The starting design is a 91-residue helical minibinder that lays its second helix across a MarR-family DNA-binding transcriptional regulator from the Bacteroidota/Chlorobiota group. Every structure and binding outcome here is computed rather than measured.

Target: MSQYKELGSFIDRTYKVVRQDLINRFKNAGVDITPEQWVILNKLSEKDMFQTDLASMSFRDKPTVSRIVDLLVKKNLVERIRDKLDGRKYHVKITPKGNNVIRKATPAVEASRKLGWTNLSDQEYETLIATLDKIFTNYSERDS

Starting binder: MSKLEKQSKKVKELVAERLKKVSDFVKEYKEELEDAFLYFSFAEIEQNFDIEIDILIEEHKDDEEKLIEALNKAFEKAVKKLEALKEAIEQ

Predicted complex (target, then binder):
Amino acid sequence: MSQYKELGSFIDRTYKVVRQDLINRFKNAGVDITPEQWVILNKLSEKDMFQTDLASMSFRDKPTVSRIVDLLVKKNLVERIRDKLDGRKYHVKITPKGNNVIRKATPAVEASRKLGWTNLSDQEYETLIATLDKIFTNYSERDS
Amino acid sequence: MSKLEKQSKKVKELVAERLKKVSDFVKEYKEELEDAFLYFSFAEIEQNFDIEIDILIEEHKDDEEKLIEALNKAFEKAVKKLEALKEAIEQ
Repeated sequence: MSQYKELGSFIDRTYKVVRQDLINRFKNAGVDITPEQWVILNKLSEKDMFQTDLASMSFRDKPTVSRIVDLLVKKNLVERIRDKLDGRKYHVKITPKGNNVIRKATPAVEASRKLGWTNLSDQEYETLIATLDKIFTNYSERDS
Repeated sequence: MSKLEKQSKKVKELVAERLKKVSDFVKEYKEELEDAFLYFSFAEIEQNFDIEIDILIEEHKDDEEKLIEALNKAFEKAVKKLEALKEAIEQ
């Protein structure tokens, strides 16, 4: 009973301090993106994606993702390409400038991860990830 | 928020005040919640407001009047969501 009450606060406060750490490190490194922009940009550094797939992969609503992509386009970090087969769909491609931003951001992200792994064993980390994935699956696939 | 630092004193004070009001609302109510799902619902509204502020500052960086209007609208929307969630729980 009490452990379920504390789950929300533990996840929420951890997210907030990790997000703030990234904000501070990006600022200090002169990286001109937010953590939310970084998540999208980083996925695009791995492959071009339809804009709707970015929403799914980031677990954010489509209008918010569209606005984030708009900002990245305005900064010349990504470009939208109308799909040849369905002109109502766009896929998004990272630019060379966007890849350079990812390269600049990577040390900041790695430093934040190193801080977060302080005093964690490999097994503690793997168990945490597996446990979070199980909880995610329970909520995402729940029978109602 | 380096973009916010480039804004006028008026905008910086408005953002700080609105962020604090939303955060205080969520903090006071979250501390009494026993249900993790309801806790996350309040936290999600707060997180989305924080993200929206960052987006609006970038979208309207060169037009202070439009930025202030958009910030006020975003704040009203966040408060309405928080109040609606509170009322649904108290039913």

Binder Y39 and F40 cover target G8, while I55 and E58 rest against target L71. Acidic binder side chains pair with target K16, R19, K27, R67 and K75. Each mutant is compared with its parent, the best design so far. Residues belong to the binder unless called the target's.

## Mutant 1

E5 pairs with target K27, E34 and A36 graze target K5 and Y4, and V79 has no lasting contact. Will E5S/E34I/A36E/V79K let the binder engage more strongly?

No, predicted binding is far weaker, with no reliable placement. Losing the salt bridge may contribute, but the changes cannot be separated.

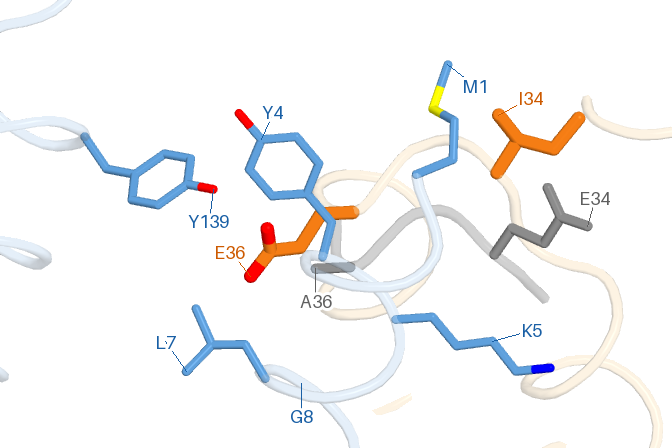
A36E and E34I near target Y4, K5 and L7, with old side chains gray, new ones orange and target residues blue. Each close-up shows one of several predicted models, with close polar atoms joined by dashes; the text goes by what most predictions agree on, which may be fewer bonds.

## Mutant 2

I55 lies against target R67 and L71, while E58 engages target Q37, L71 and K75. What does I55F/E58D do to binding?

It severely impairs predicted binding, leaving the docking uncertain. Phenylalanine may fit poorly, and the shorter aspartate may miss glutamate's partners.

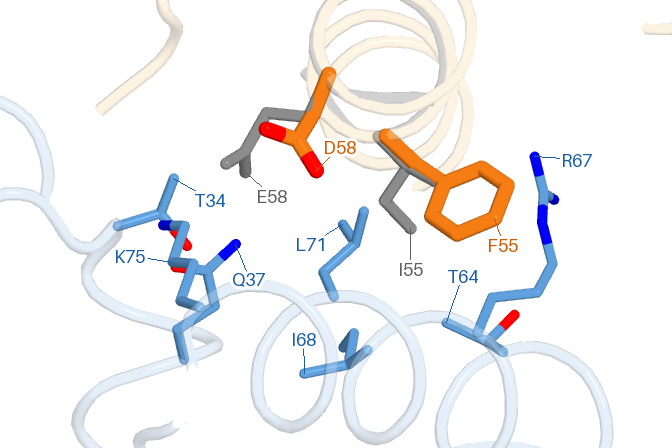
E58D and I55F overlaid on the parent's pose, near target Q37, R67, L71 and K75.

## Mutant 3

E34 brushes target K5, and F40 covers target G8 and I11. Does E34D/F40L leave the target bound more firmly?

Yes, more firmly in the prediction, and this becomes the parent. Both positions keep their partners, while A36 gains contact with target L7 and A43 with target D12. The smaller leucine may let the helix settle closer, though D34 could also contribute.

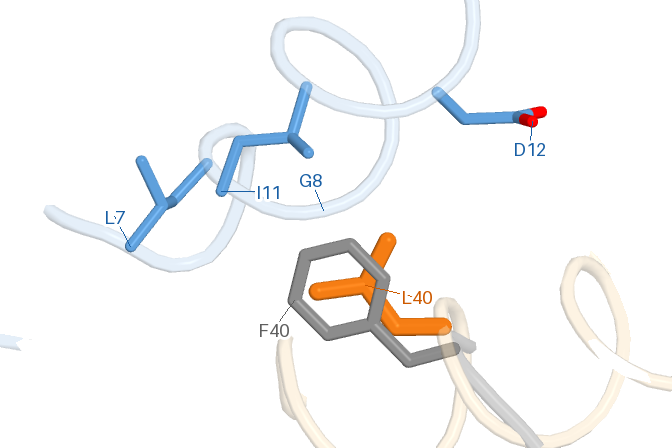
F40L beside target L7, G8, I11 and D12.

## Mutant 4

D34 and L56 skim target K5 and R67, while D24 and I45 have no regular target partner. Will D24E/D34I/I45A/L56G strengthen binding?

No, modelled binding is much weaker. I34 grazes target Y4 and K5, and the contacts shift too little to explain the loss. Trimming I45 and L56 may destabilize the binder itself.

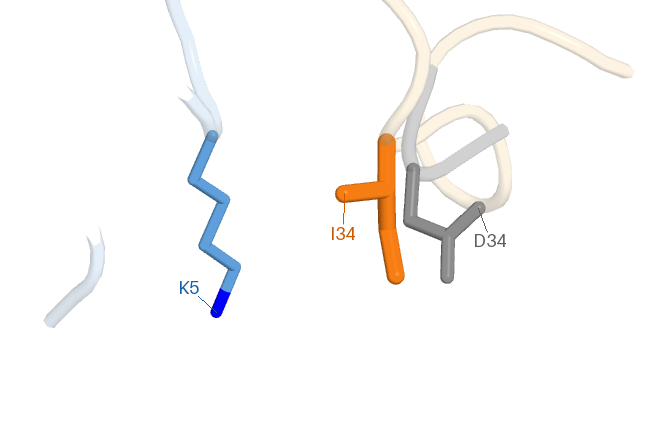
D34I beside target K5.

## Mutant 5

L40 meets target G8 and I11, and E52 pairs with target R67. How does L40V/E52R affect binding?

It greatly impairs predicted binding, and no dependable complex emerges. Arginine probably repels target R67, while valine has less reach than leucine and suits helices less well.

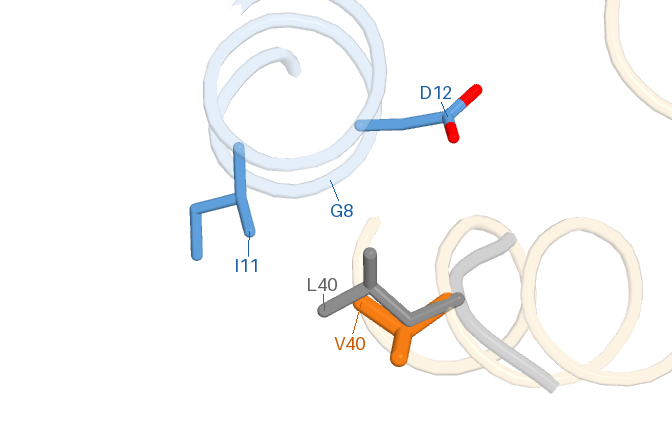
L40V overlaid on the parent's pose, near target G8, I11 and D12.

## Mutant 6

A36 touches target L7, and E46 pairs with target K16 near the like-charged target D12. Does A36G/E46D hold the target more firmly?

No, the computed hold is about the same, so the parent stays. G36 makes only glancing contacts, D46 keeps the salt bridge, and D34 gains one to target K5. Losses and gains may cancel.

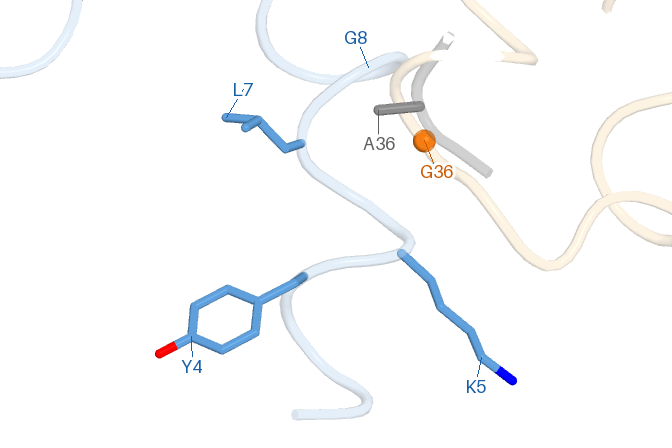
A36G beside target Y4, K5, L7 and G8.

## Mutant 7

Q47 rests on target Y15, while E58 bonds with target Q37 and K75. Will Q47K/E58H make the binder engage more strongly?

No, it is expected to engage far less strongly, and its position is unresolved. Histidine lacks glutamate's negative charge, and lysine may be unwelcome near target K16 and R19.

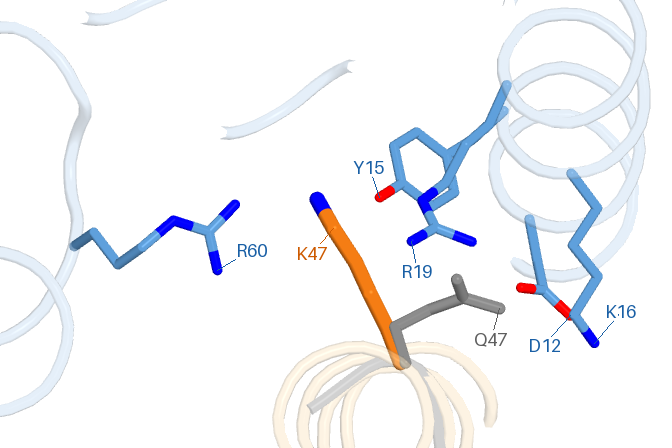
Q47K overlaid on the parent's pose, near target D12, Y15, K16 and R19.

## Mutant 8

S2 grazes target K27, and K30 has no consistent contact in this parent. What does S2M/K30L do to binding?

It leaves predicted binding essentially unchanged, and neither change is kept. M2 reaches target I23, I33 and T34, but packing by a potentially mobile chain end may be worth little.

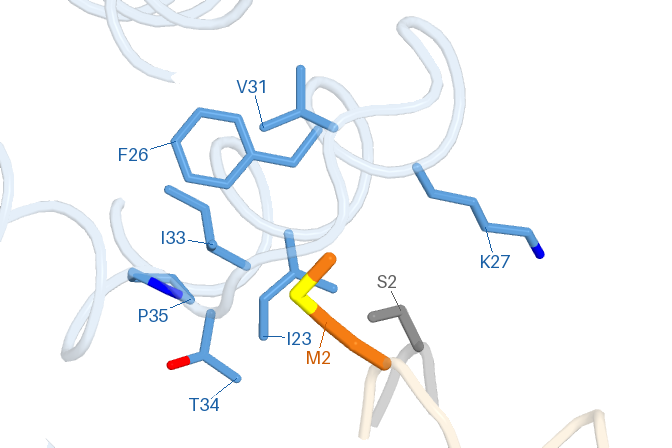
S2M beside target I23, K27, I33 and T34.

## Mutant 9

S2 lightly touches target K27, and I55 sits against target R67 and L71. Is the target held more firmly after S2Y/I55W?

No, far less firmly by prediction, with no trustworthy arrangement. Tryptophan may be too bulky for isoleucine's site, although its effect is not isolated.

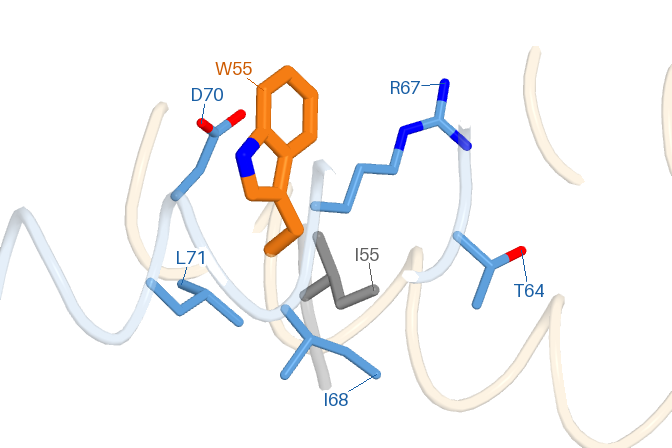
I55W beside target R67, I68 and L71.

## Mutant 10

L40 covers target G8 and I11, and E58 links to target Q37 and K75. Will L40W/E58V tighten the association?

No, modelled binding falls sharply, without a clear docking position. Valine cannot make glutamate's polar bonds, and tryptophan may push the helices apart.

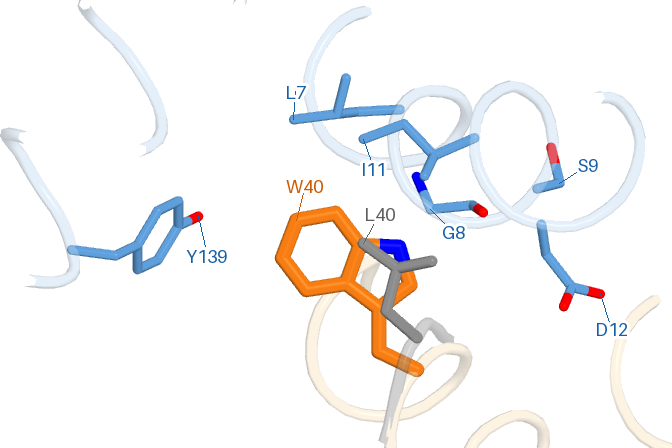
L40W beside target G8, I11 and Y139.

## Mutant 11

Q47 touches target Y15, E52 and E59 pair with target R67, and E58 pairs with target K75. What is the effect of Q47G/E52D/E58V/E59F?

Predicted binding is badly impaired, and the binder cannot be placed reliably. Removing acids from this basic patch is a likely cause, and glycine may also loosen the helix.

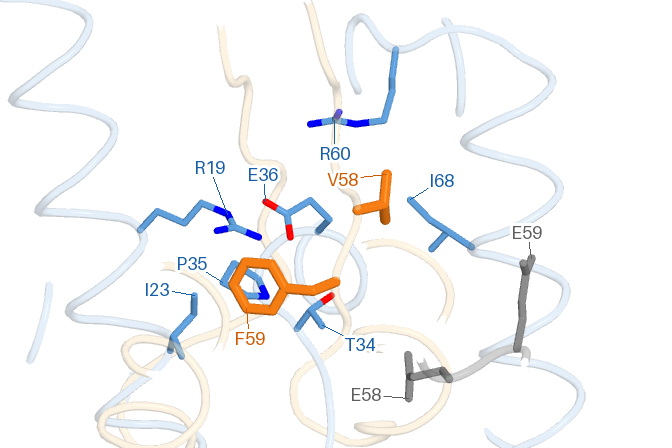
E58V and E59F overlaid on the parent's pose, with target T34, E36, R60 and I68.

## Mutant 12

Q47 leans on target Y15, and I55 on target R67 and L71. Does Q47F/I55T give a firmer hold?

No, the expected hold is much weaker, with no convincing bound structure. Threonine offers less hydrophobic surface, and phenylalanine cannot hydrogen-bond as glutamine can. Either could matter.

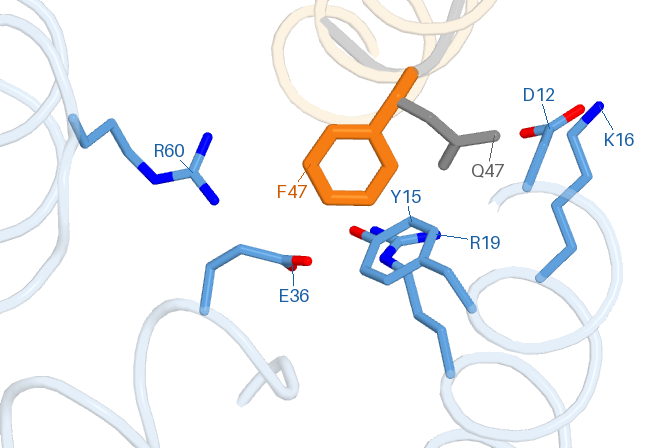
Q47F overlaid on the parent's pose, near target D12, Y15 and K16.

## Mutant 13

L40 contacts target G8 and I11, and I51 contacts target E36. Will L40M/I51M let the binder engage more strongly?

No, less strongly in the prediction. Both methionines keep those partners, and M51 adds target R60 and T64. The contacts do not explain the decline, though ordering flexible side chains may carry a cost.

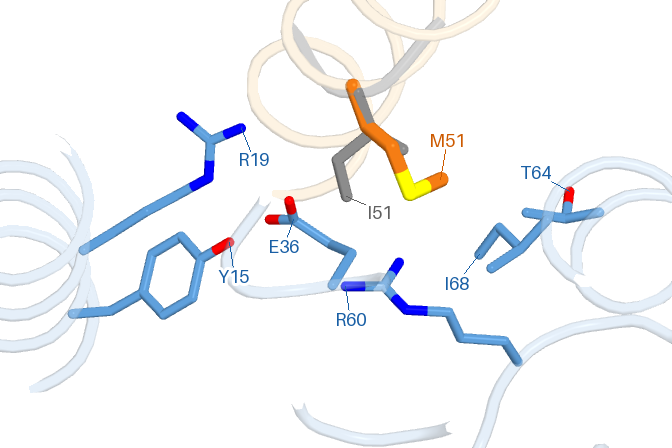
I51M beside target E36, R60 and T64.

## Mutant 14

K3 pairs with target D32 but lies near the positive target K75, while F37 has no persistent contact. What does K3A/F37P do to binding?

It enhances predicted binding, and both changes carry forward. A3 only grazes target D32, and P37 meets target Y139. D34 gains a salt bridge to target K5, and Y39 a hydrogen bond to target D12. Reduced repulsion may help, as may proline near the helix's start, where it is often tolerated.

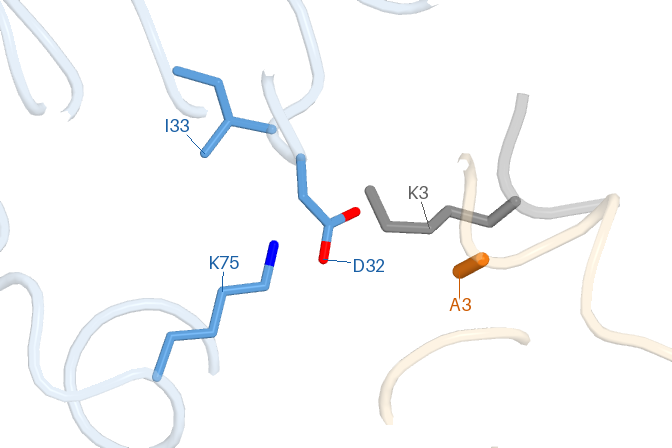
K3A beside target D32, I33 and K75.

## Mutant 15

Q47 now hydrogen-bonds to target D12 and touches target Y15, while K77 has no stable target partner. Does Q47H/K77V leave the target bound more firmly?

No, about as firmly in the model, so the parent stays. H47 preserves both interactions and also touches target K16, suggesting that histidine can stand in for glutamine.

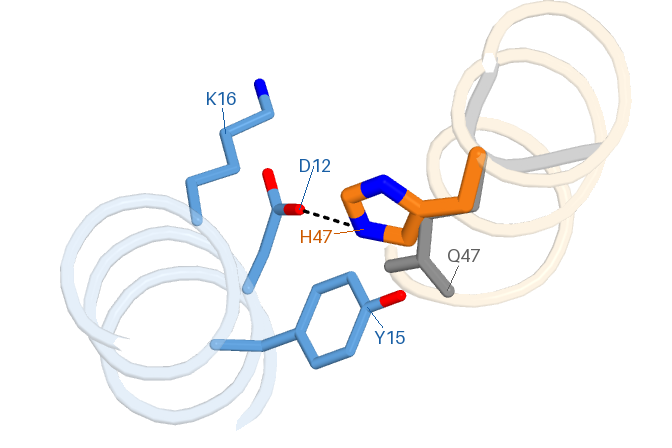
Q47H beside target D12, Y15 and K16.

## Mutant 16

P37 meets target Y139, and I55 nestles among target R67, I68 and L71. Will P37F/I55Y strengthen the interaction?

No, computed binding is far weaker. F37 still touches target Y139, but Y55 trades target I68 and L71 for target D70. New hydrogen bonds form to target E36 and T64, while D34 and A43 lose interactions, suggesting that the larger rings shift the helix.

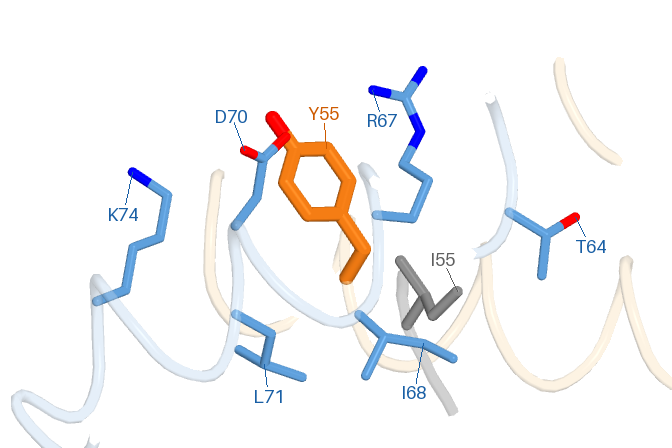
I55Y beside target R67, I68, D70 and L71.

## Mutant 17

Q47 contacts target D12 and Y15, while V26, L38 and N48 make no sustained contact. How does V26A/L38Q/Q47H/N48D affect binding?

It enhances predicted binding, and all four changes are kept. H47 retains glutamine's partners and the other three stay off the interface, while the D34 salt bridge and Y39 hydrogen bond disappear. These contacts do not explain the gain. Since Q47H/K77V was neutral, the other changes may help indirectly.

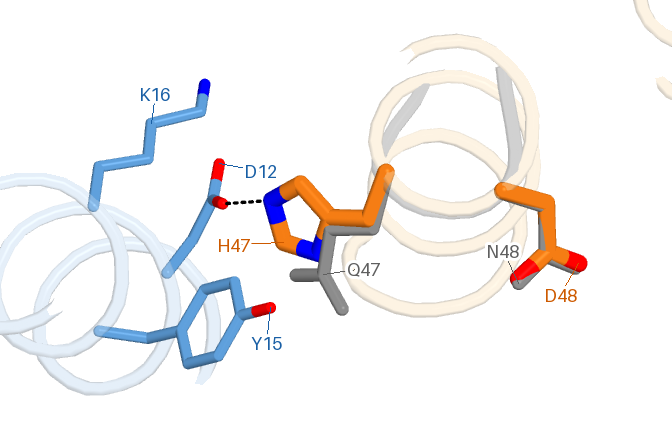
Q47H and N48D with target D12, Y15 and K16.

## What the target wants

The best design is mutant 17, predicted to bind far better than the start. It carries K3A/V26A/E34D/F37P/L38Q/F40L/Q47H/N48D.

Final binder: MSALEKQSKKVKELVAERLKKVSDFAKEYKEELDDAPQYLSFAEIEHDFDIEIDILIEEHKDDEEKLIEALNKAFEKAVKKLEALKEAIEQ

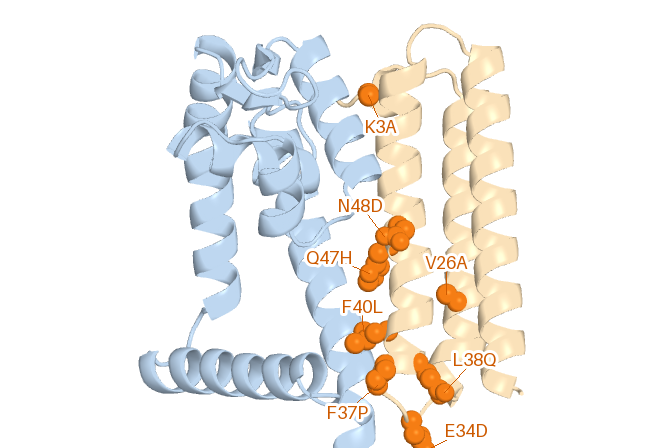
The final complex, with the target pale blue, the binder pale orange and side chains that differ from the start as orange spheres.

The predictions favor a helix with compact hydrophobic contacts: A36 on target L7, P37 on target Y139, L40 on target G8 and I11, I51 against target E36, and I55 against target R67 and L71. Y39 covers target G8, S9 and D12, and position 47 suits glutamine or histidine, which can hydrogen-bond to target D12 while resting on target Y15.

They also favor acids facing the target's basic residues: E5 for target K27, glutamate or aspartate at 46 for target K16, D54 for target R19, E52 and E59 for target R67, and E58 for target K75, with a hydrogen bond to target Q37.

Every mutant that replaced I55 or E58 fared far worse in the predictions, which also discourage arginine at 52, valine or tryptophan at 40, and glycine in the middle or later turns of the binding helix. Because changes always came in groups, these preferences are inferences, best supported where the same pattern recurs.